# Changing a nanobody's interface with a nucleotidyl transferase domain

The target is a polymerase nucleotidyl transferase domain-containing protein from the Terrabacteria group.

Target sequence: MLAVAEIADGVKEVAADYPVERIELFGSYAQNRATDNSDVDLLVEFTSLAVSLLTLSSLRRNLENRLGVSVDLVHLPLPEGSFLDVGETVMLYER

Starting nanobody, numbered sequentially along the chain: QVQLQESGGGLVQAGGSLRLSCAASGRTSSIKIMGWFRQAPGKEREFVAAITWDRGKTKYVDSVKGRFTISRDNSKNTVYLEMNSLKPEDTAVYYCGAILSYSYTDPYDTDGWYWGQGTQVTVSS

Predicted complex (target, then binder):
């Protein structure tokens, strides 16, 4: 199980190679309820509204490799009607 | 991956009640959303209700609002559907579903859901 500071460090290192505006943590890690099996849940906003699926997939994989845990990466803005319940977030990276 | 087992279906008179259960096993720590869909003979599978695993936010199809209640017990990896004021048009096979990734957060999009085998609910008039 990672500390939030460890997640932030890894996110900052990886995000530097991508056109990322900001990354926020949500879910169990942001709510201090994570366990050893919890995914790291991240919201990402890119500097452009148009970003390729290859870029998104690459970012997720590199975050997983750097953090050593499964990452669930959600691209902002959310679609209309999204059922996603984000709750409280923690800003991890901002340009 | 995740395996889902429904129970609690059966035959009930119109106006009656049933409680469905769905127990999850396998990669349960990754569950983000669980829910219920149903399929009547000759129709497509339709969304009934969903609940977010973390915060318990619920969503229902309009035709069941006020009659059905979805709930979960995270310690048992189980989701429930309390069905009240049942009508003959509620007759269907009810499928439990689970999403393990927020990429598949639209409850109306069946891609990305893991499914149980279904349990029959029959409401007689």
């Amino acid at each position: 199980m990672l500390a939030v500071a460890e997640i932030a460090d890894g996110v900052k290192e990886v995000a530097a190679d991508y056109p990322v505006e900001r990354i926020e943590l949500f879910g169990s890690y942001a709510q201090n309820r994570a366990t050893d099996n919890s995914d790291v849940d991240l919201l990402v906003e890119f500097t452009s509204l148009a970003v390729s699926l290859l870029t998104l997939s690459s970012l997720r994989r590199n975050l997983e490799n750097r953090l050593g845990v499964s990452v669930d990466l959600v691209h902002l803005p959310l679609p209309e009607g999204s059922f996603l319940d984000v709750g409280e977030t923690v800003m991890l990276y901002e340009r | 991956q995740v395996q889902l087992q429904e129970s609690g279906g059966g035959l009930v008179q119109a106006g009656g009640s049933l409680r469905l259960s769905c127990a999850a096993s396998g990669r349960t720590s990754s569950i983000k959303i669980m829910g219920w869909f149903r399929q009547a003979p000759g129709k497509e599978r339709e969304f009934v209700a969903a609940i977010t695993w973390d915060r318990g936010k619920t969503k229902y199809v309009d035709s069941v609002k006020g009659r059905f209640t979805i709930s979960r017990d995270n310690s048992k990896n189980t989701v429930y559907l309390e069905m009240n004021s049942l009508k003959p048009e509620d007759t269907a096979v009810y499928y439990c579903g689970a999403i393990l990734s927020y990429s598949y957060t639209d409850p109306y999009d069946t891609d990305g859901w893991y499914w149980g085998q279904g349990t029959q609910v029959t409401v007689s008039s």

Every structure here, and every effect of a sequence change, is computed rather than measured.

1. The first mutant combines D54L and R55W in CDR2 with T105S and D106N in CDR3. Binder Asp54 and Arg55 form salt bridges with target Arg33 and Asp85, respectively, while Thr105 rests on target Leu84 and Asp106 has no steady partner. The set is predicted to be beneficial for binding and becomes the best design so far. Leu54 lies against target Gly27, Ser28 and Arg33, and Trp55 covers target Phe26, Gly27, Leu84 and Val86. Ser105 hydrogen-bonds to target Ser82 and pairs backbones with target Phe83, while Asn106 grazes target Glu80 and Gly81. Binder Lys57 takes over the salt bridge to Asp85. Burying nonpolar surface may be worth more here than the original charge pairs, though no single change can take the credit.

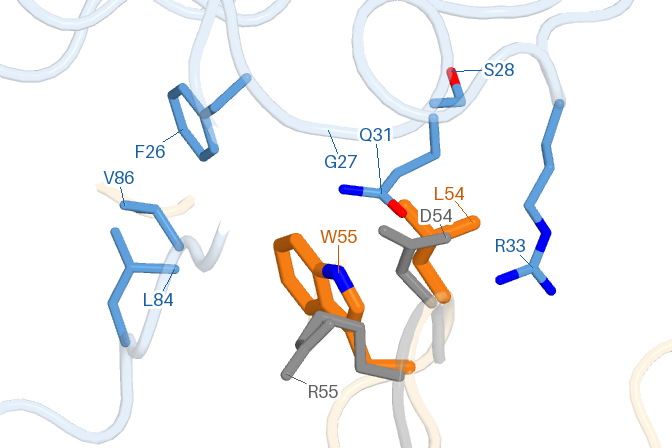
R55W and D54L near target Phe26, Gly27, Ser28, Arg33, Leu84 and Val86, with old side chains in gray, new ones in orange and target residues in blue. These views use one predicted model apiece and draw its polar contacts as dashes; the discussion ignores those that don't recur across predictions.

2. S105L replaces the CDR3 serine that hydrogen-bonds to target Ser82 and the backbone of target Phe83. This mutant's predicted binding is far weaker than that of the best design so far, and it is set aside. No reliable bound arrangement emerges, so there are no new contacts to read. Leucine has no hydroxyl to offer Ser82 and apparently finds nothing to make up for it.

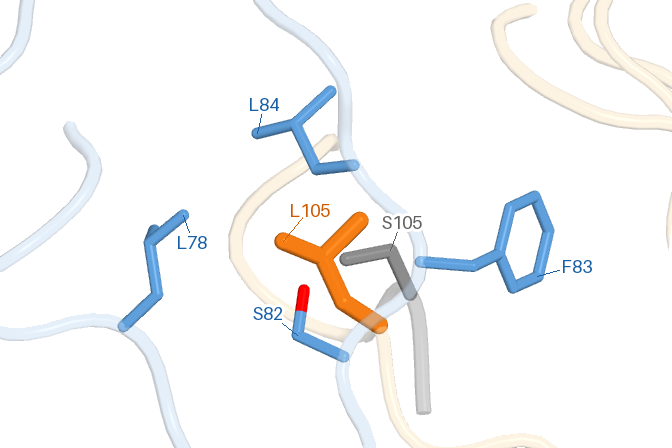
S105L beside target Leu78, Ser82, Phe83 and Leu84.

3. Y102F removes the hydroxyl from a CDR3 tyrosine that sits against target Phe26, Asp41 and Leu84, with its backbone hydrogen-bonded to target Asp72. In the prediction, the change appears to compromise binding severely, and Tyr102 stays. The mutant cannot be placed on the target with confidence. A ring with a polar tip may suit a site that mixes nonpolar side chains with an aspartate, although the hydroxyl has no identified hydrogen bond.

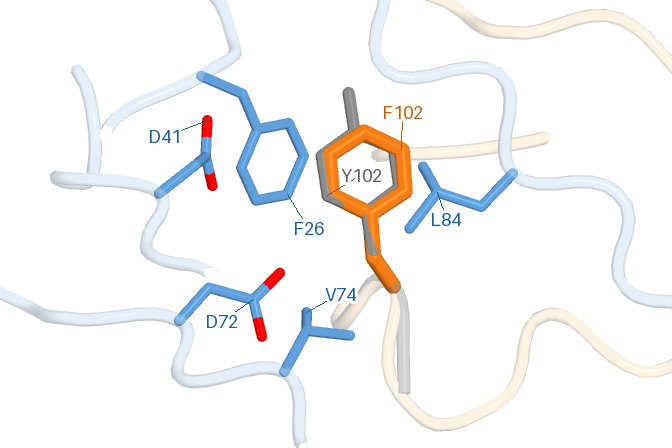
Y102F among target Phe26, Asp41, Asp72, Val74 and Leu84.

4. K32H in CDR1 is paired with Y102M. Binder Lys32 makes salt bridges with target Asp39 and Asp41 and touches target Asp72, while Tyr102 lies by target Phe26, Asp41 and Leu84. The pair is predicted to be strongly affinity-reducing and is dropped. The complex is too uncertain to inspect. Histidine is shorter than lysine and mostly uncharged, and methionine has neither ring nor hydroxyl, so either change could be responsible.

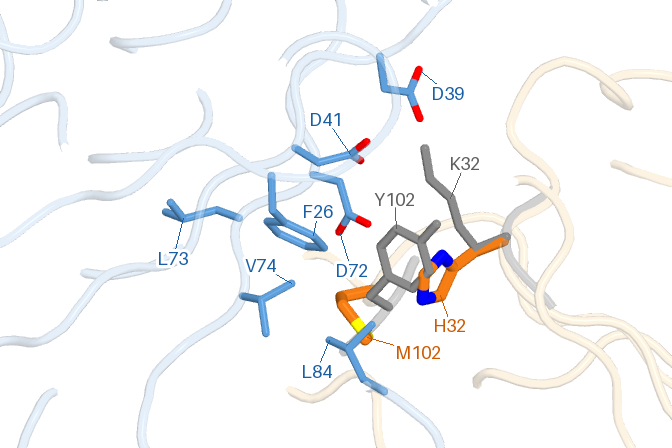
Y102M and K32H, laid onto the earlier design's pose, near target Phe26, Asp39, Asp41, Asp72 and Leu84.

5. S105K puts a long, positively charged side chain in place of the binder serine that engages target Ser82 and Phe83. The change is predicted to be very harmful to binding, so Ser105 remains. No dependable pose is found. Lysine probably cannot reproduce serine's short-range hydrogen bond, and its charge is a poor match for the nearby target Phe83 and Leu84.

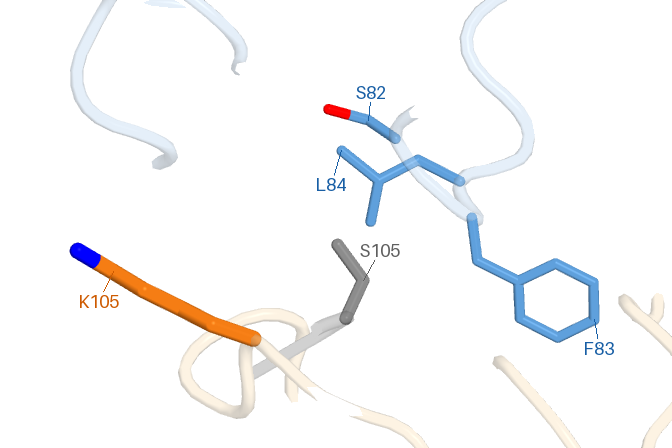
S105K beside target Ser82, Phe83 and Leu84.

6. This mutant carries K57H in CDR2 and W113I in CDR3. Binder Lys57 forms a salt bridge with target Asp85, and Trp113 leans on target Phe83. Its computed binding is much weaker than that of the best design so far, and neither change is kept. With no trustworthy pose, the cause is open: the mutant gives up both a positive charge near Asp85 and a broad aromatic surface next to Phe83.

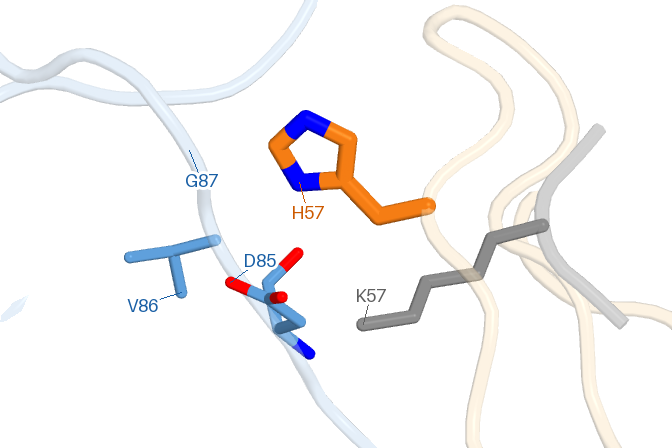
K57H near target Asp85, Val86 and Gly87.

7. K32S comes with three CDR3 changes, S103R, N106S and W113F. In the binder, Lys32 pairs with target Asp39 and Asp41, Ser103 hydrogen-bonds to the backbone of target Leu73, Asn106 brushes target Glu80 and Gly81, and Trp113 touches target Phe83. The combination appears to compromise predicted binding badly and is discarded. Its placement on the target is unresolved. Losing the lysine's two salt bridges is a plausible cause, but the other three changes may contribute.

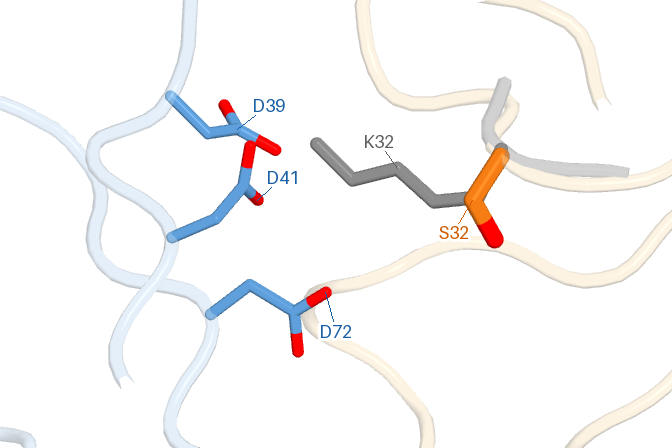
K32S, laid onto the earlier design's pose, near target Asp39, Asp41 and Asp72.

8. T52L changes a CDR2 threonine that has no steady target contact in the best design so far. The change is predicted to be affinity-enhancing and is carried forward. Leu52 reaches target Phe83. Leucine is longer than threonine and fully nonpolar, so it probably helps shield that ring from water. Because this change is made alone, the gain can be assigned to it.

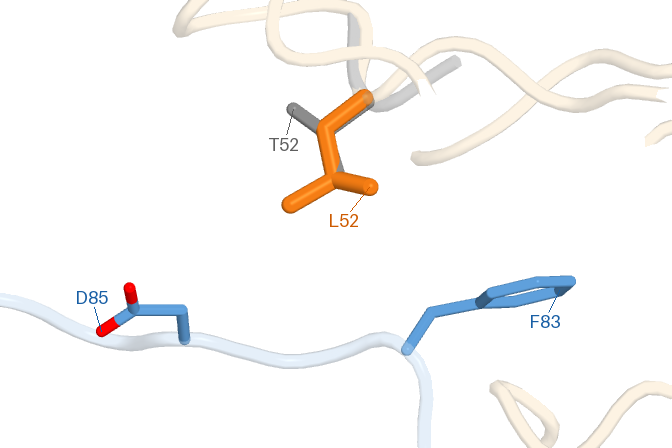
T52L beside target Phe83 and Asp85.

9. Y102F returns, now in the design containing Leu52, where binder Tyr102 still touches target Phe26, Asp41 and Leu84. It is predicted to be harmful to binding, though less drastically than before, and is not kept. Phe102 retains those contacts and the backbone hydrogen bond to target Asp72, while binder Arg27 loses a hydrogen bond to target Ser70. The local contacts do not explain the decline, but two different backgrounds now favor keeping the hydroxyl.

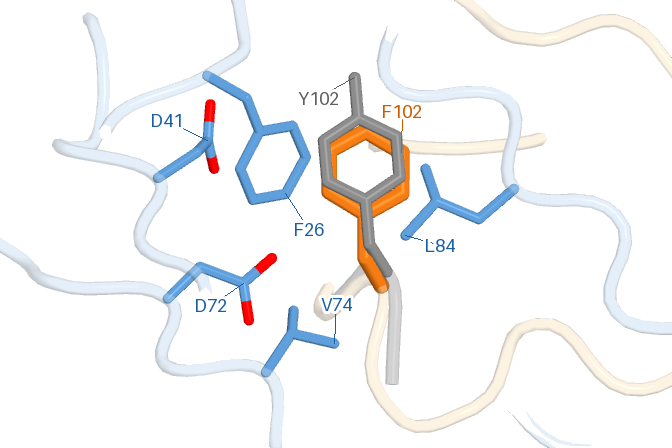
Y102F in the Leu52 design, among target Phe26, Asp41, Asp72, Val74 and Leu84.

10. I33F in CDR1 is combined with I99A in CDR3. Binder Ile33 touches target Phe83, and Ile99 has no steady contact with the target. Predicted binding is far stronger than that of the best design so far, and both changes are adopted. Phe33 spans target Phe83 and Leu84, while Ala99 stays out of contact. Binder Lys57 now rests on Phe83 and gives up its salt bridge to target Asp85. The larger ring probably covers the nonpolar patch more fully, and alanine may make room for it within the nanobody, but their effects cannot be separated.

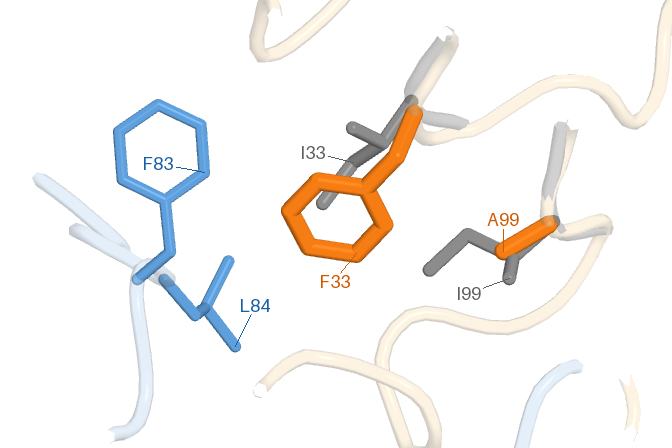
I33F and I99A with target Phe83 and Leu84.

11. The next mutant combines F33S, A50G, K59R and S105V. Binder Phe33, along with Ala50 and Lys59 in CDR2, lies against target Phe83, and Ser105 hydrogen-bonds to target Ser82 and the Phe83 backbone. Together the changes appear to compromise predicted binding heavily, and none is retained. No credible complex is obtained. Serine and glycine take away nonpolar surface around Phe83 and valine removes a hydroxyl, so several losses may add up.

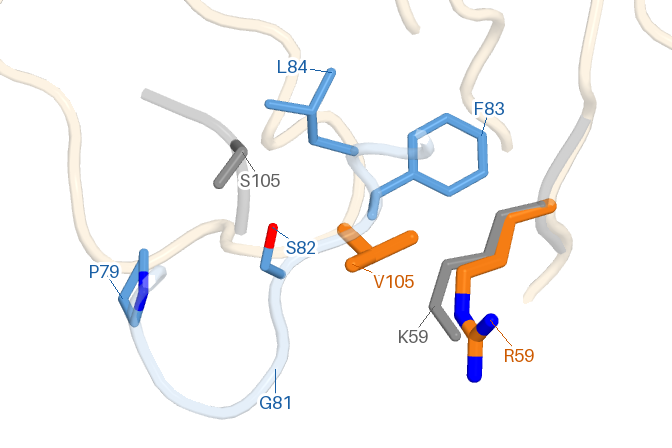
S105V and K59R, laid onto the earlier design's pose, near target Pro79, Gly81, Ser82, Phe83 and Leu84.

12. N106I replaces a CDR3 asparagine that now hydrogen-bonds to the backbone of target Glu80 and touches target Gly81. The change is predicted to be strongly affinity-reducing, so Asn106 stays. Ile106 meets target Pro79, Gly81 and Ser82, and binder Tyr108 picks up a hydrogen bond to the Glu80 backbone. However, binder Phe33, Leu52 and Trp55 lose contact with target Leu84, Phe83 and Val86, respectively. The branched side chain seems to shift the fit at the expense of nonpolar packing elsewhere.

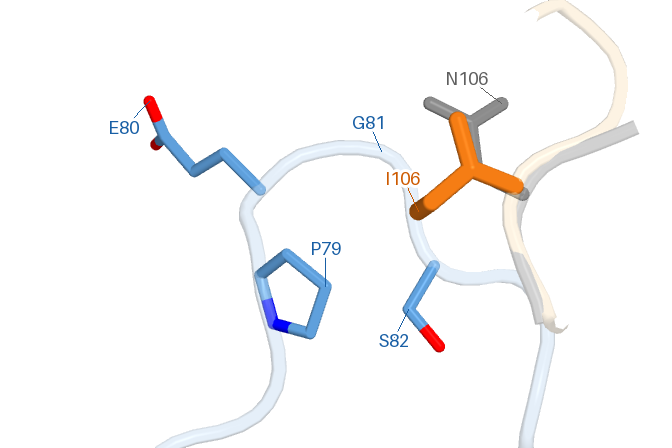
N106I along target Pro79, Glu80, Gly81 and Ser82.

13. K57L swaps the CDR2 lysine lying against target Phe83 for a shorter, uncharged residue. It is predicted to be very harmful to binding and is left behind. Leu57 only grazes target Asp85. Binder Phe47 and Trp113 come into contact with Phe83, but binder Ser29 lets go of target Asn37. Lysine may suit this spot because its long hydrocarbon stem can reach the ring while its charged tip tolerates the nearby aspartate.

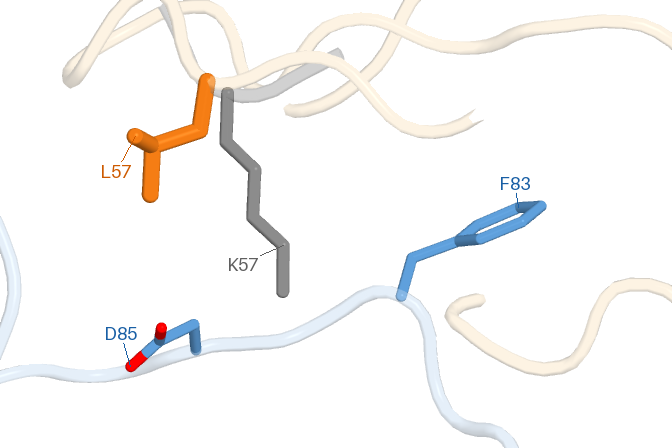
K57L near target Phe83 and Asp85.

14. S30A in CDR1 accompanies L52M. Binder Ser30 hydrogen-bonds to target Asp39, and Leu52 contacts target Phe83. This mutant's modelled binding is weaker than that of the best design so far, which stands. Met52 spreads over target Phe83, Leu84 and Asp85, whereas Ala30 hardly reaches Asp39. The wider contact may fail to repay the lost hydrogen bond, or methionine may itself fit less well.

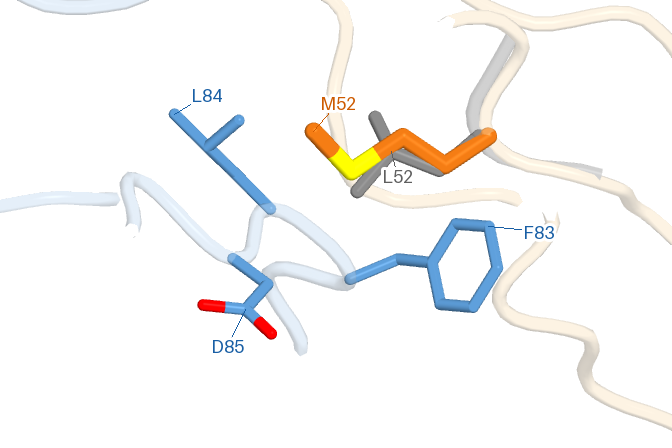
L52M beside target Phe83, Leu84 and Asp85.

15. S105Y puts a large aromatic residue in place of the binder serine bonded to target Ser82 and the Phe83 backbone. In the prediction it appears to be neutral, and the best design so far keeps Ser105. Tyr105 loses the serine's hydrogen bonds and instead lies against target Leu78, Pro79 and Leu84, while binder Asn106 releases target Glu80 and Gly81. The new packing seems to balance the lost polar contacts. Size alone therefore cannot explain the results with leucine and lysine, although those were tried in an earlier design.

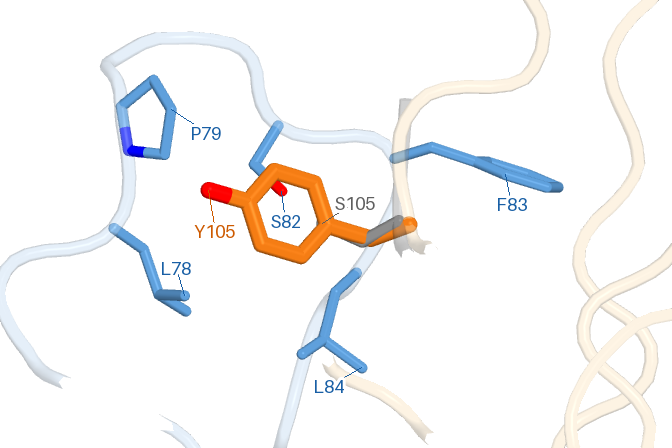
S105Y among target Leu78, Pro79, Ser82, Phe83 and Leu84.

16. L52F is paired with S103A. Binder Leu52 rests on target Phe83, while Ser103 now only skims target Leu73, Val74 and His75. The pair is predicted to be strongly affinity-reducing and is not adopted. Phe52 touches target Phe83 and Leu84, and Ala103 remains marginal. Binder Lys57 trades Phe83 for a salt bridge with target Asp85, and binder Arg27 and Ser29 lose hydrogen bonds to target Ser70 and Asn37. Another ring may crowd the group around Phe83, though a cost from S103A cannot be excluded.

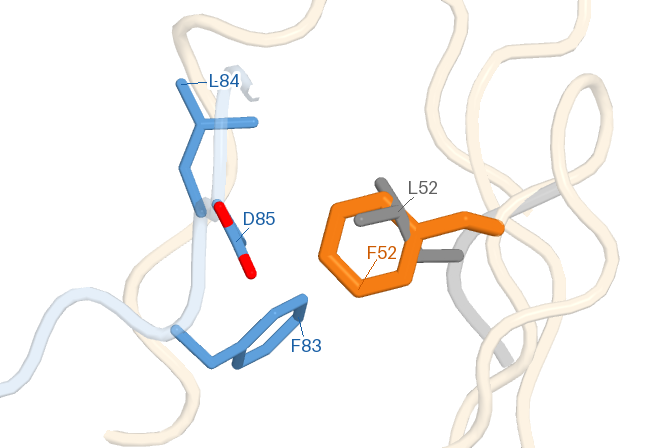
L52F beside target Phe83, Leu84 and Asp85.

17. L52I is combined with P107A in CDR3. Binder Leu52 contacts target Phe83, and Pro107 lightly touches target Gly81 and Phe83. The changes are predicted to be very harmful to binding, and both are dropped. Ala107 settles against Phe83, but Ile52 makes only glancing contact. Binder Lys57 again moves from Phe83 to target Asp85, and binder Ser29 loses target Asn37. Isoleucine branches closer to the backbone than leucine and may meet the ring less well, while removing proline may loosen CDR3.

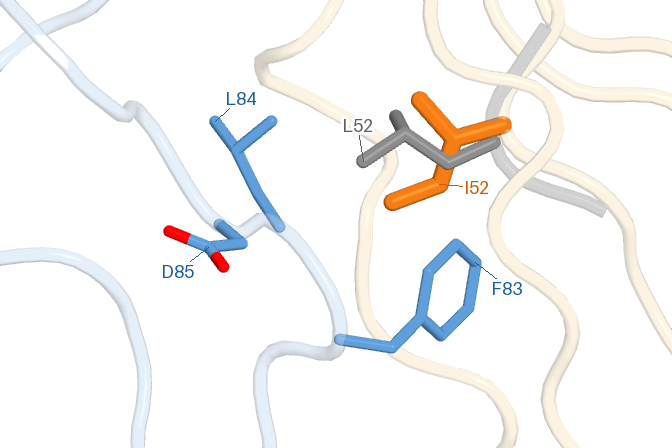
L52I beside target Phe83, Leu84 and Asp85.

The best design overall is mutant 10, which carries I33F, T52L, D54L, R55W, I99A, T105S and D106N. It has a confidently modelled interface and is predicted to bind far better than the starting nanobody.

Final sequence: QVQLQESGGGLVQAGGSLRLSCAASGRTSSIKFMGWFRQAPGKEREFVAAILWLWGKTKYVDSVKGRFTISRDNSKNTVYLEMNSLKPEDTAVYYCGAALSYSYSNPYDTDGWYWGQGTQVTVSS

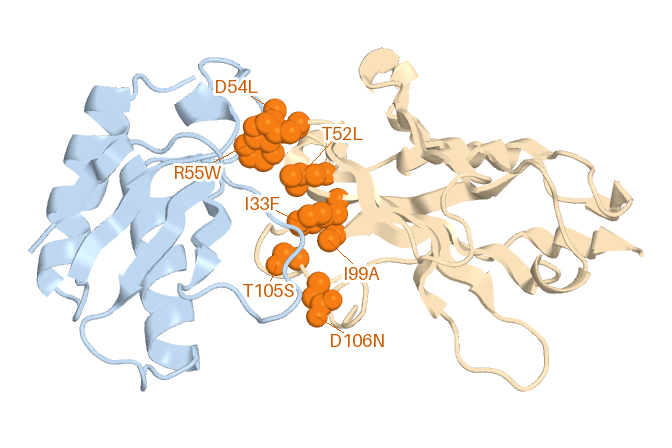
The whole final complex, with the target in pale blue, the binder in pale orange and side chains that differ from the start as orange spheres.

The predictions favor a binder that surrounds target Phe83 with well-fitted nonpolar surface, supplied here by Phe33, Ala50, Leu52 and the stems of Lys57 and Lys59. Leucine is the preferred residue at 52, although methionine, phenylalanine and isoleucine were only tried alongside other changes. Binder Leu54 and Trp55, which arrived together, extend the packing to target Gly27, Ser28, Arg33 and Val86.

At the target's acidic patch, the favored designs keep a positive Lys32 opposite Asp39 and Asp41, hydroxyls at Ser30 and Ser101 for target Asp39 and Asp72, and tyrosine at 102 against target Phe26, Asp41 and Leu84. Along the target loop from Glu80 to Phe83, they use polar Ser105 and Asn106, with tyrosine a comparable option at 105.

The predictions disfavor phenylalanine at binder position 102, leucine or lysine at 105, isoleucine at 106 and leucine at 57. They also give no reason to chase a salt bridge with target Asp85, which the best design lacks and several poorer mutants regain. Added contacts tend to be favored only when the packing around target Phe83 and the surrounding polar contacts largely survive.